The starting design is an 83-residue minibinder that lays its third and fourth helices, and the loop between them, against a largely helical face of a STAS domain-containing protein. Every structure and binding effect described here is predicted, and none is measured.

Target sequence: MTAFELPAIIDLDAIDAIRDRLADALEEGSVTVSGAGVERVSTNGLLLLVSAAETARRNHFEFAIATPSAAMGAAIERLGLSAQFSGMMRQ

Starting binder: GEEEVIEKFKKLIEKVEDKEIKNALKELLEAVKKAKVSDEEKEEVVDQMISSYGFYLKNKKFDAVLPVLVKFIKSIKKKLENA

Structure prediction before any mutation:
Amino acid sequence: MTAFELPAIIDLDAIDAIRDRLADALEEGSVTVSGAGVERVSTNGLLLLVSAAETARRNHFEFAIATPSAAMGAAIERLGLSAQFSGMMRQ
Amino acid sequence: GEEEVIEKFKKLIEKVEDKEIKNALKELLEAVKKAKVSDEEKEEVVDQMISSYGFYLKNKKFDAVLPVLVKFIKSIKKKLENA
Repeated sequence: MTAFELPAIIDLDAIDAIRDRLADALEEGSVTVSGAGVERVSTNGLLLLVSAAETARRNHFEFAIATPSAAMGAAIERLGLSAQFSGMMRQ
Repeated sequence: GEEEVIEKFKKLIEKVEDKEIKNALKELLEAVKKAKVSDEEKEEVVDQMISSYGFYLKNKKFDAVLPVLVKFIKSIKKKLENA
């Protein structure tokens, strides 16, 4: 199982690095990312995280978002993605 | 105005090669035309779709990104229909 922290600002520059780490980690097994420090996340950042979760599901691995920040939760709701994130959020 | 927003959306749809994404965007376009939201909000939707299609193209080797994008487009359509 691989764990790492999401950066405070998940924008275009951060997405490529996060994608690469997620792709590598998901070849090895289950992944948990910490959302505690996230201050802002773009739509594409959320799409990346949902994509990682679906990839894990297809390979019978777990994907979880530990301690999601209020900013992350608000972005998920504003964009109508709550259903897609259901079941991966950990307090 | 609205005409410019719709034309921008049509140009995006023409560029899309994947049939599932194209069909989802066509349905979203119809929802945008009917939505009782500002032209600025409609333009924000179009700009987001352009950005997310670019994200898809850059990341489509990540196998799940196609169905994730399709579901996202459908969620935005539903949100506009409920506005």

The binder's Phe55, Val68 and Phe72 gather around target Leu47, while its loop residue Phe62 rests against target Ala23 and Leu48. Helix 3 also supplies polar contacts, with hydrogen bonds to the target's Thr43, Asn44 and Arg19 and a salt bridge to its Asp16. Each round makes a mutation in the baseline, the best design so far, and is judged against it.

Round 1 makes S52Q in helix 3, where the serine hydrogen-bonds to target Asn44. The predicted effect is unfavorable for binding. The variant cannot be placed reliably on the target, so its contacts are unknown, but glutamine may simply be too long for the space the serine occupies.

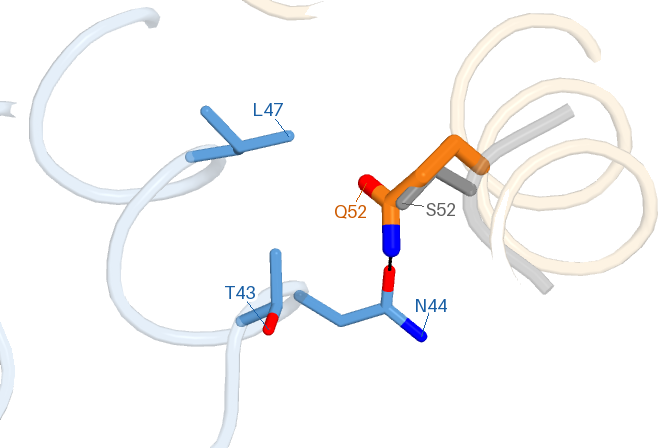
S52Q beside target Thr43, Asn44 and Leu47, with the old side chain in gray, the new one in orange and target residues in blue. These views use one predicted model apiece and draw its polar contacts as dashes; the text follows the consensus of the predictions, so the two can differ.

Round 2 tries K58M, replacing a helix 3 lysine that forms a salt bridge with target Asp16. The mutation is predicted to weaken binding, and no dependable model of the complex emerges. Methionine keeps much of lysine's length without its charge, so the lost ion pair is the likely cost.

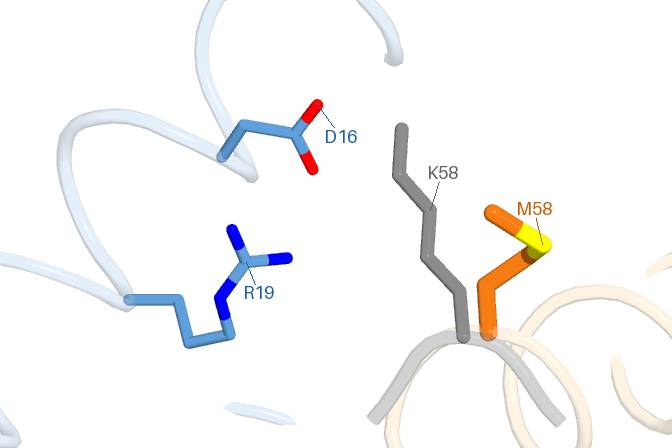
K58M with target Asp16 and Arg19.

In round 3, F55I changes the helix 3 ring that lies against target Ile15, Asn44, Leu47 and Leu48. This is expected to leave the binder far less able to bind. Its position on the target becomes uncertain. Isoleucine is still hydrophobic, which suggests that the site needs the reach and flat shape of the ring as well.

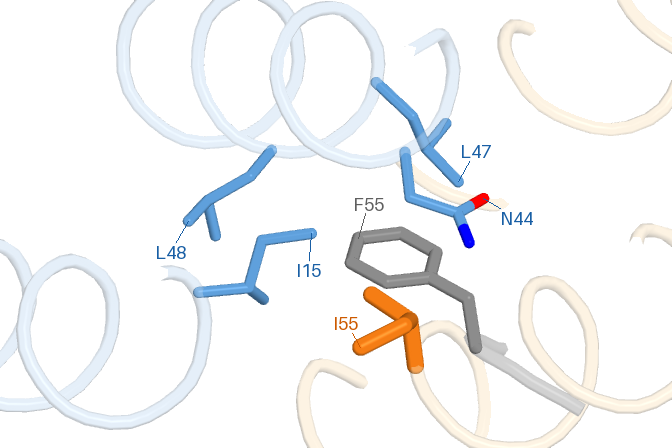
F55I among target Ile15, Asn44, Leu47 and Leu48.

Round 4 moves to helix 4 with F72R, at a phenylalanine nestled against target Thr43, Leu47 and Leu81. The arginine variant is predicted to hold the target far less well than the baseline. There is no trustworthy structure to inspect, but burying a charge beside these leucines would probably be expensive.

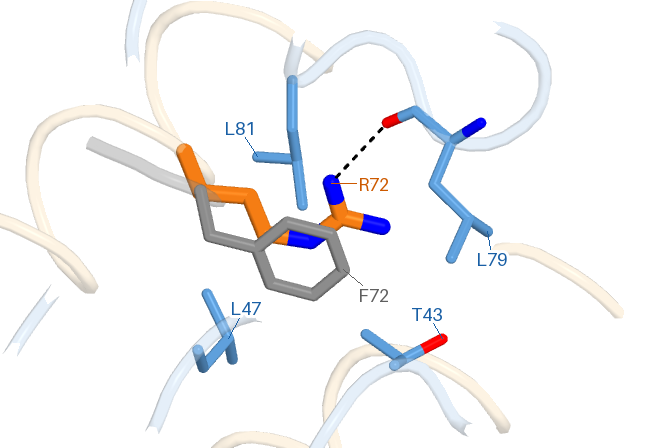
F72R with target Thr43, Leu47, Leu79 and Leu81.

Round 5 makes F55S, again removing the ring that meets target Ile15, Asn44, Leu47 and Leu48. The calculation places it below the baseline, with no well-defined binding mode. A small polar serine presumably leaves the hydrophobic patch uncovered, though nothing here explains why the loss is milder than with isoleucine.

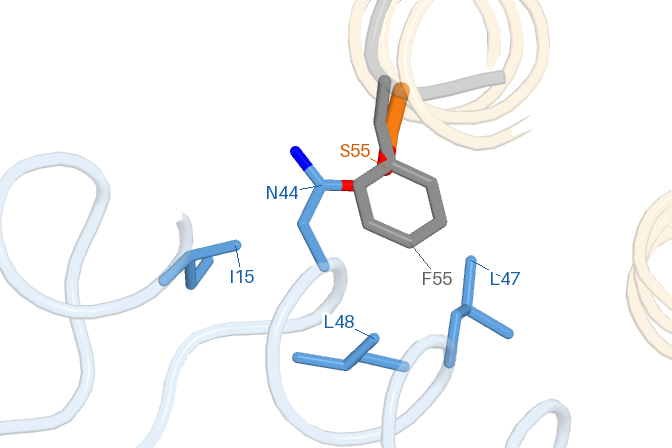
F55S among target Ile15, Asn44, Leu47 and Leu48.

In round 6, V68A trims a helix 4 valine that contacts target Leu47, Val50 and Ser51. The computed effect is about neutral for binding, and the starting design remains the baseline. Alanine keeps target Val50 and Ser51 but loses Leu47, while binder Lys71 gains a salt bridge to target Glu54. Either the lost packing matters little or the new ion pair offsets it.

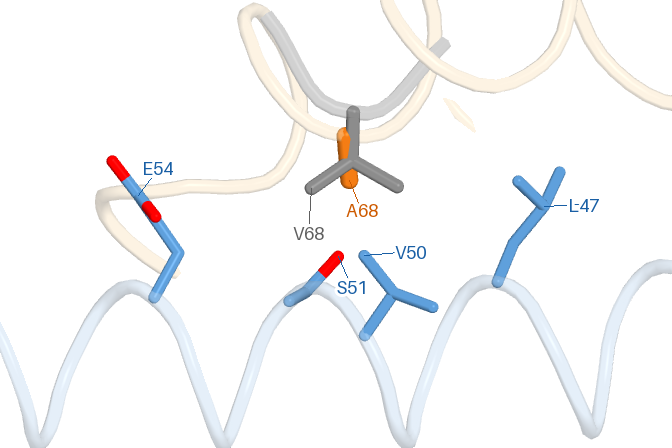
V68A facing target Leu47, Val50, Ser51 and Glu54.

Round 7 makes Q48I in helix 3, where the glutamine both leans on target Thr43 and hydrogen-bonds to it. The mutation is predicted to strengthen binding greatly, and it is carried forward. Ile48 only grazes target Thr43 and Leu79. Elsewhere, binder Ser75 gains a hydrogen bond to target Gln84, and binder Val68 loses contact with target Leu47. These modest changes do not account for so large a gain, although a nonpolar side chain may be cheaper to bury here than an amide.

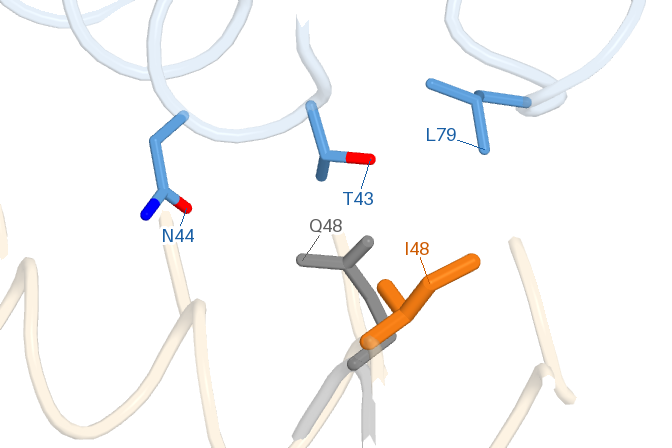
Q48I near target Thr43, Asn44 and Leu79.

Round 8 adds K71L to the Q48I baseline, at a helix 4 lysine that just brushes target Gln84. The variant is expected to be less able to bind, so the lysine stays. Leucine makes the same glancing contact, leaving no clear structural explanation. The positive charge may help near target Glu54, its partner in the V68A model.

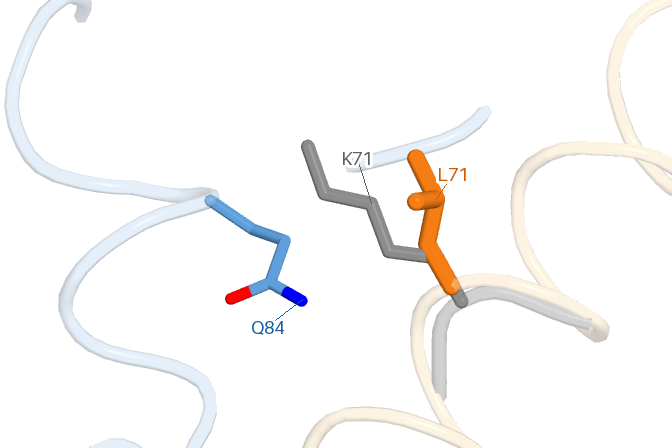
K71L beside target Gln84.

Round 9 tries V65L, at a helix 4 valine in light contact with target Ser51. The leucine variant is predicted to hold the target better, and the baseline becomes Q48I/V65L. Leu65 reaches lightly to both Leu47 and Ser51 of the target, while binder Phe55 gives up its packing against that leucine. The longer side chain may fill the interface better, and leucine also favors a helix more than valine does, but contacts this faint cannot settle the cause.

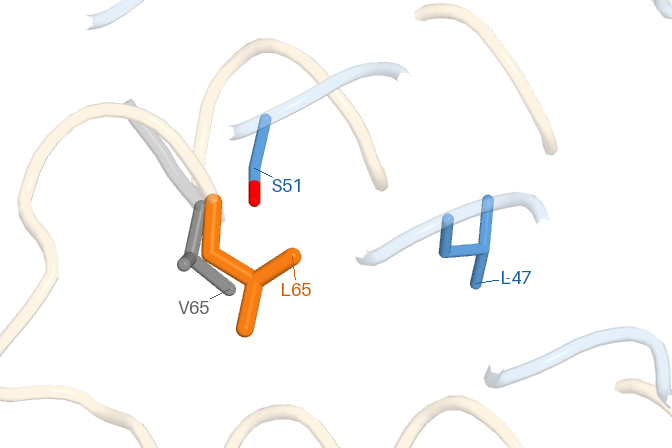
V65L with target Leu47 and Ser51.

In round 10, P67R replaces a proline early in helix 4 that sits just within reach of target Arg58. The calculation puts the variant below the baseline. Arg67 forms a salt bridge with target Glu54 but also comes close to target Arg57. Repulsion may outweigh the new pairing, or the proline may help shape the start of the helix.

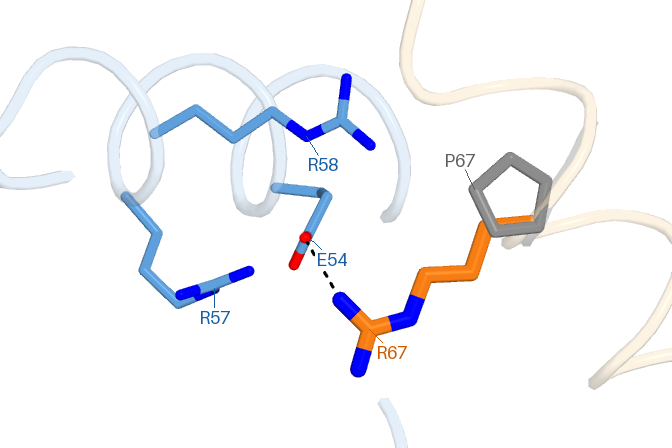
P67R opposite target Glu54, Arg57 and Arg58.

Round 11 makes F72H, exchanging the ring that rests on target Thr43, Leu47 and Leu81. The predicted effect is strongly unfavorable for binding. Histidine still meets both leucines and adds a hydrogen bond to the backbone of target Leu79, but it loses the threonine. That bond apparently cannot pay for putting a smaller, more polar ring in hydrophobic surroundings.

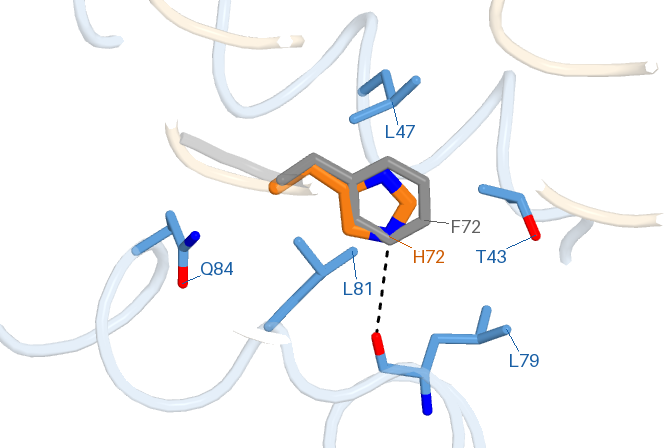
F72H with target Thr43, Leu47, Leu79, Leu81 and Gln84.

Round 12 tests F55H, at a phenylalanine that in this baseline contacts target Ile15, Asn44 and Leu48. The mutation is predicted to weaken binding sharply, and the modelled complex is too uncertain to read. Taken with isoleucine and serine, histidine suggests that this site wants a side chain that is both aromatic and nonpolar.

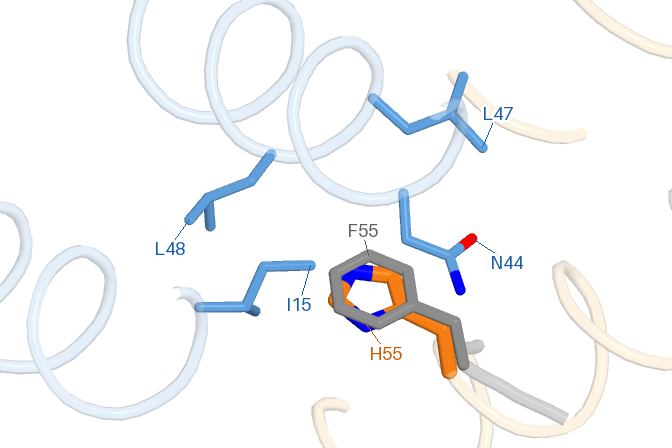
F55H among target Ile15, Asn44, Leu47 and Leu48.

In round 13, S52A removes the hydroxyl from a serine that now only skims target Asn44 and Leu47. The variant is expected to bind about as well as the baseline and is not adopted. Alanine keeps the same light contacts, and binder Lys79 settles against target Gly80. Since alanine is tolerated and glutamine is not, small size seems to matter more here than hydrogen bonding.

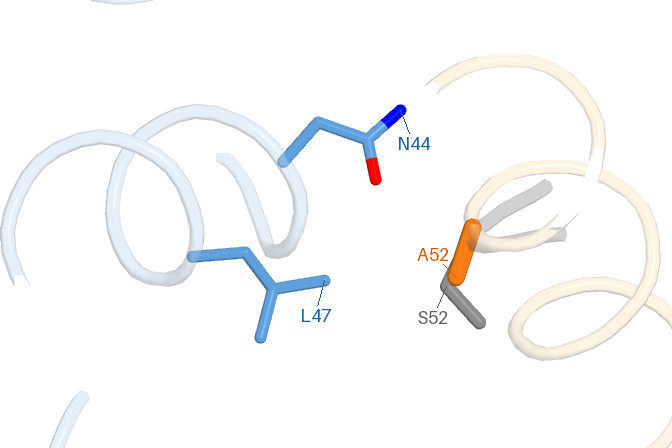
S52A beside target Asn44 and Leu47.

Round 14 makes K79Y near the end of helix 4, where the lysine loosely touches target Glu77, Arg78 and Gly80. The tyrosine variant is predicted to hold the target much less well. Tyr79 finds no lasting contact, and binder Phe62 loses its packing against target Arg19. A flexible positive side chain may suit the area around target Glu77, though such light contacts hardly explain the size of the drop.

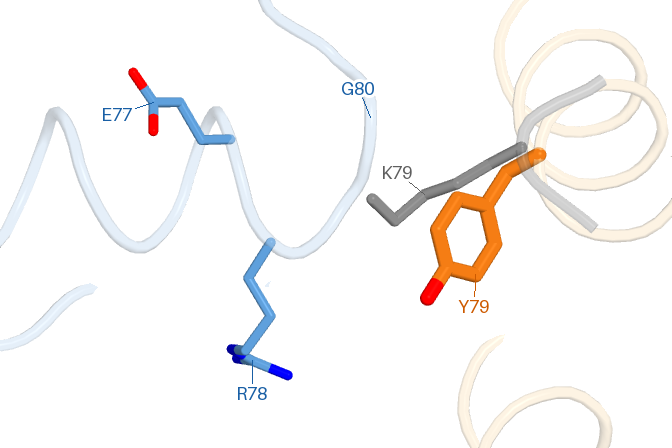
K79Y near target Glu77, Arg78 and Gly80.

Round 15 tries I48V, shortening the isoleucine that grazes target Thr43 and Leu79. The calculation ranks it below the baseline. Valine sits against target Thr43 but no longer reaches Leu79. Together with the glutamine comparison, this suggests that the position benefits from a hydrophobic side chain long enough to approach that leucine.

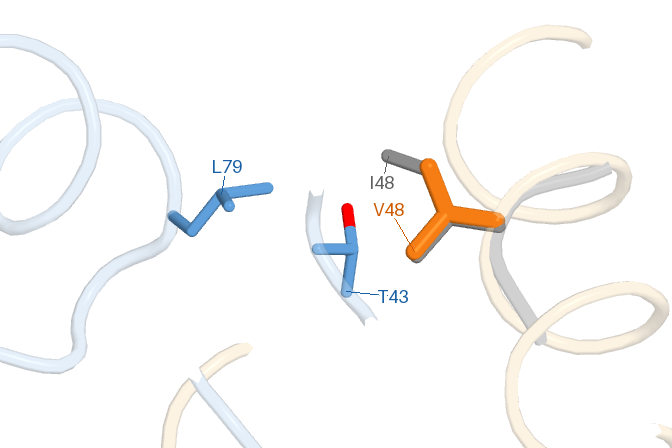
I48V with target Thr43 and Leu79.

In round 16, F62W enlarges the loop residue, which at this stage lies against target Arg19 and Ala23. The computed effect is favorable for binding, and the baseline becomes Q48I/F62W/V65L. Trp62 keeps those contacts and extends across target Leu22, Leu26, Leu48, Ser51 and Ala52. It also hydrogen-bonds to target Thr55 and to the backbone of target Ser51. The indole probably fills a hollow that phenylalanine only partly occupies, while offering an NH group that phenylalanine lacks.

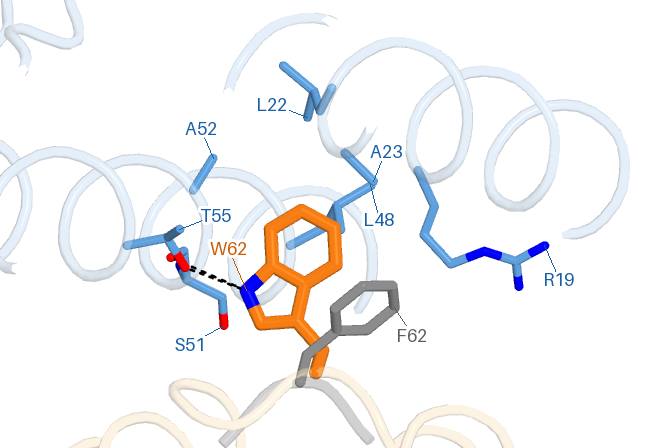
F62W among target Arg19, Leu22, Ala23, Leu48, Ser51, Ala52 and Thr55.

Round 17 makes F72K, at the ring still seated on target Thr43, Leu47 and Leu81. The mutation is predicted to weaken binding severely, and it yields no reliable arrangement of the complex. Lysine thus behaves like arginine and histidine, consistent with a hydrophobic patch that accommodates charged or polar groups poorly.

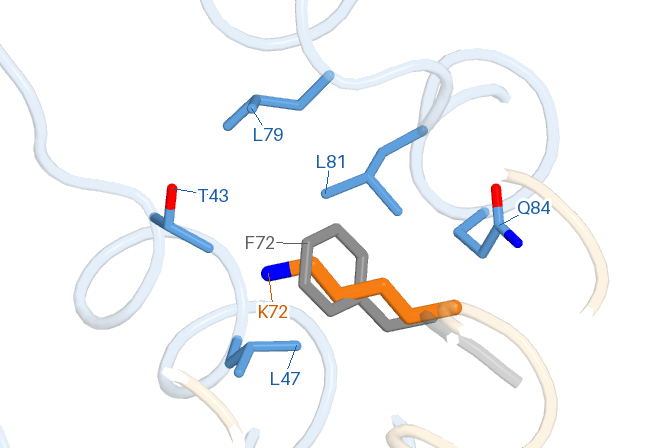
F72K with target Thr43, Leu47, Leu79, Leu81 and Gln84.

Round 18 tests E20D in helix 2, where the glutamate has no persistent contact with the target. The variant is expected to be about as able to bind, and the baseline is kept. Aspartate makes no stable contact either, as seems reasonable for a swap that preserves charge away from the interface.

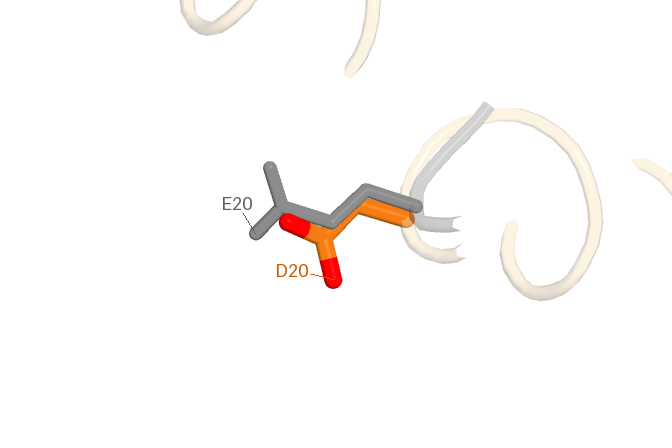
E20D, with no target residue near enough to be drawn.

The best design overall is Q48I/F62W/V65L, which is predicted to bind far better than the start and has a confidently modelled interface.

Final binder: GEEEVIEKFKKLIEKVEDKEIKNALKELLEAVKKAKVSDEEKEEVVDIMISSYGFYLKNKKWDALLPVLVKFIKSIKKKLENA

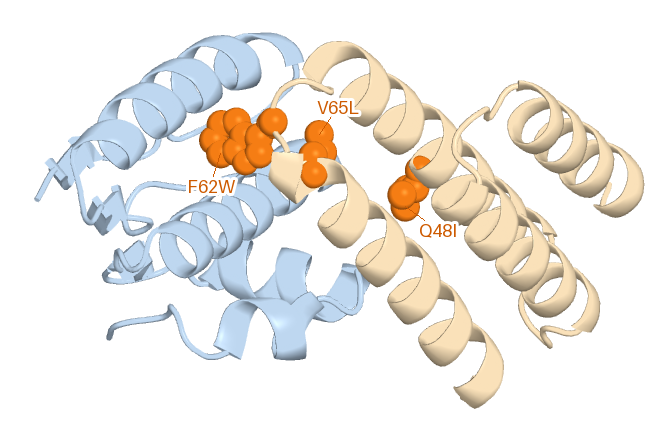
The whole final complex, with the target in pale blue, the binder in pale orange and the side chains that differ from the start as orange spheres.

Against this target, the predictions favor a binder built around aromatic anchors. In the final model, binder Phe55 covers target Ile15 and Asn44, and binder Phe72 covers target Thr43, Leu47 and Leu81. Every replacement tried at either position ranks lower. Tryptophan is preferred at binder position 62, where it combines broad packing on target Leu22, Leu26 and Leu48 with hydrogen bonding. Around these anchors, the predictions favor isoleucine over glutamine or valine at binder position 48, leucine over valine at 65, and a small residue at 52, while 68 accepts valine or alanine.

At the polar rim, they favor keeping binder Lys58 opposite target Asp16, along with the binder's Lys71, Lys79 and Pro67. The final model also pairs binder Glu44, Ser51, Asn59 and Ser75 with target Arg78, Asn44, Arg19 and Gln84, respectively, although no round mutates those binder positions. The changes to avoid are charged or polar groups in place of the phenylalanines, a smaller aliphatic residue at binder position 55, uncharged replacements for the rim lysines, and an arginine beside target Arg57. In these models, a new hydrogen bond or salt bridge is no guarantee of improvement unless the rest of the side chain suits its surroundings.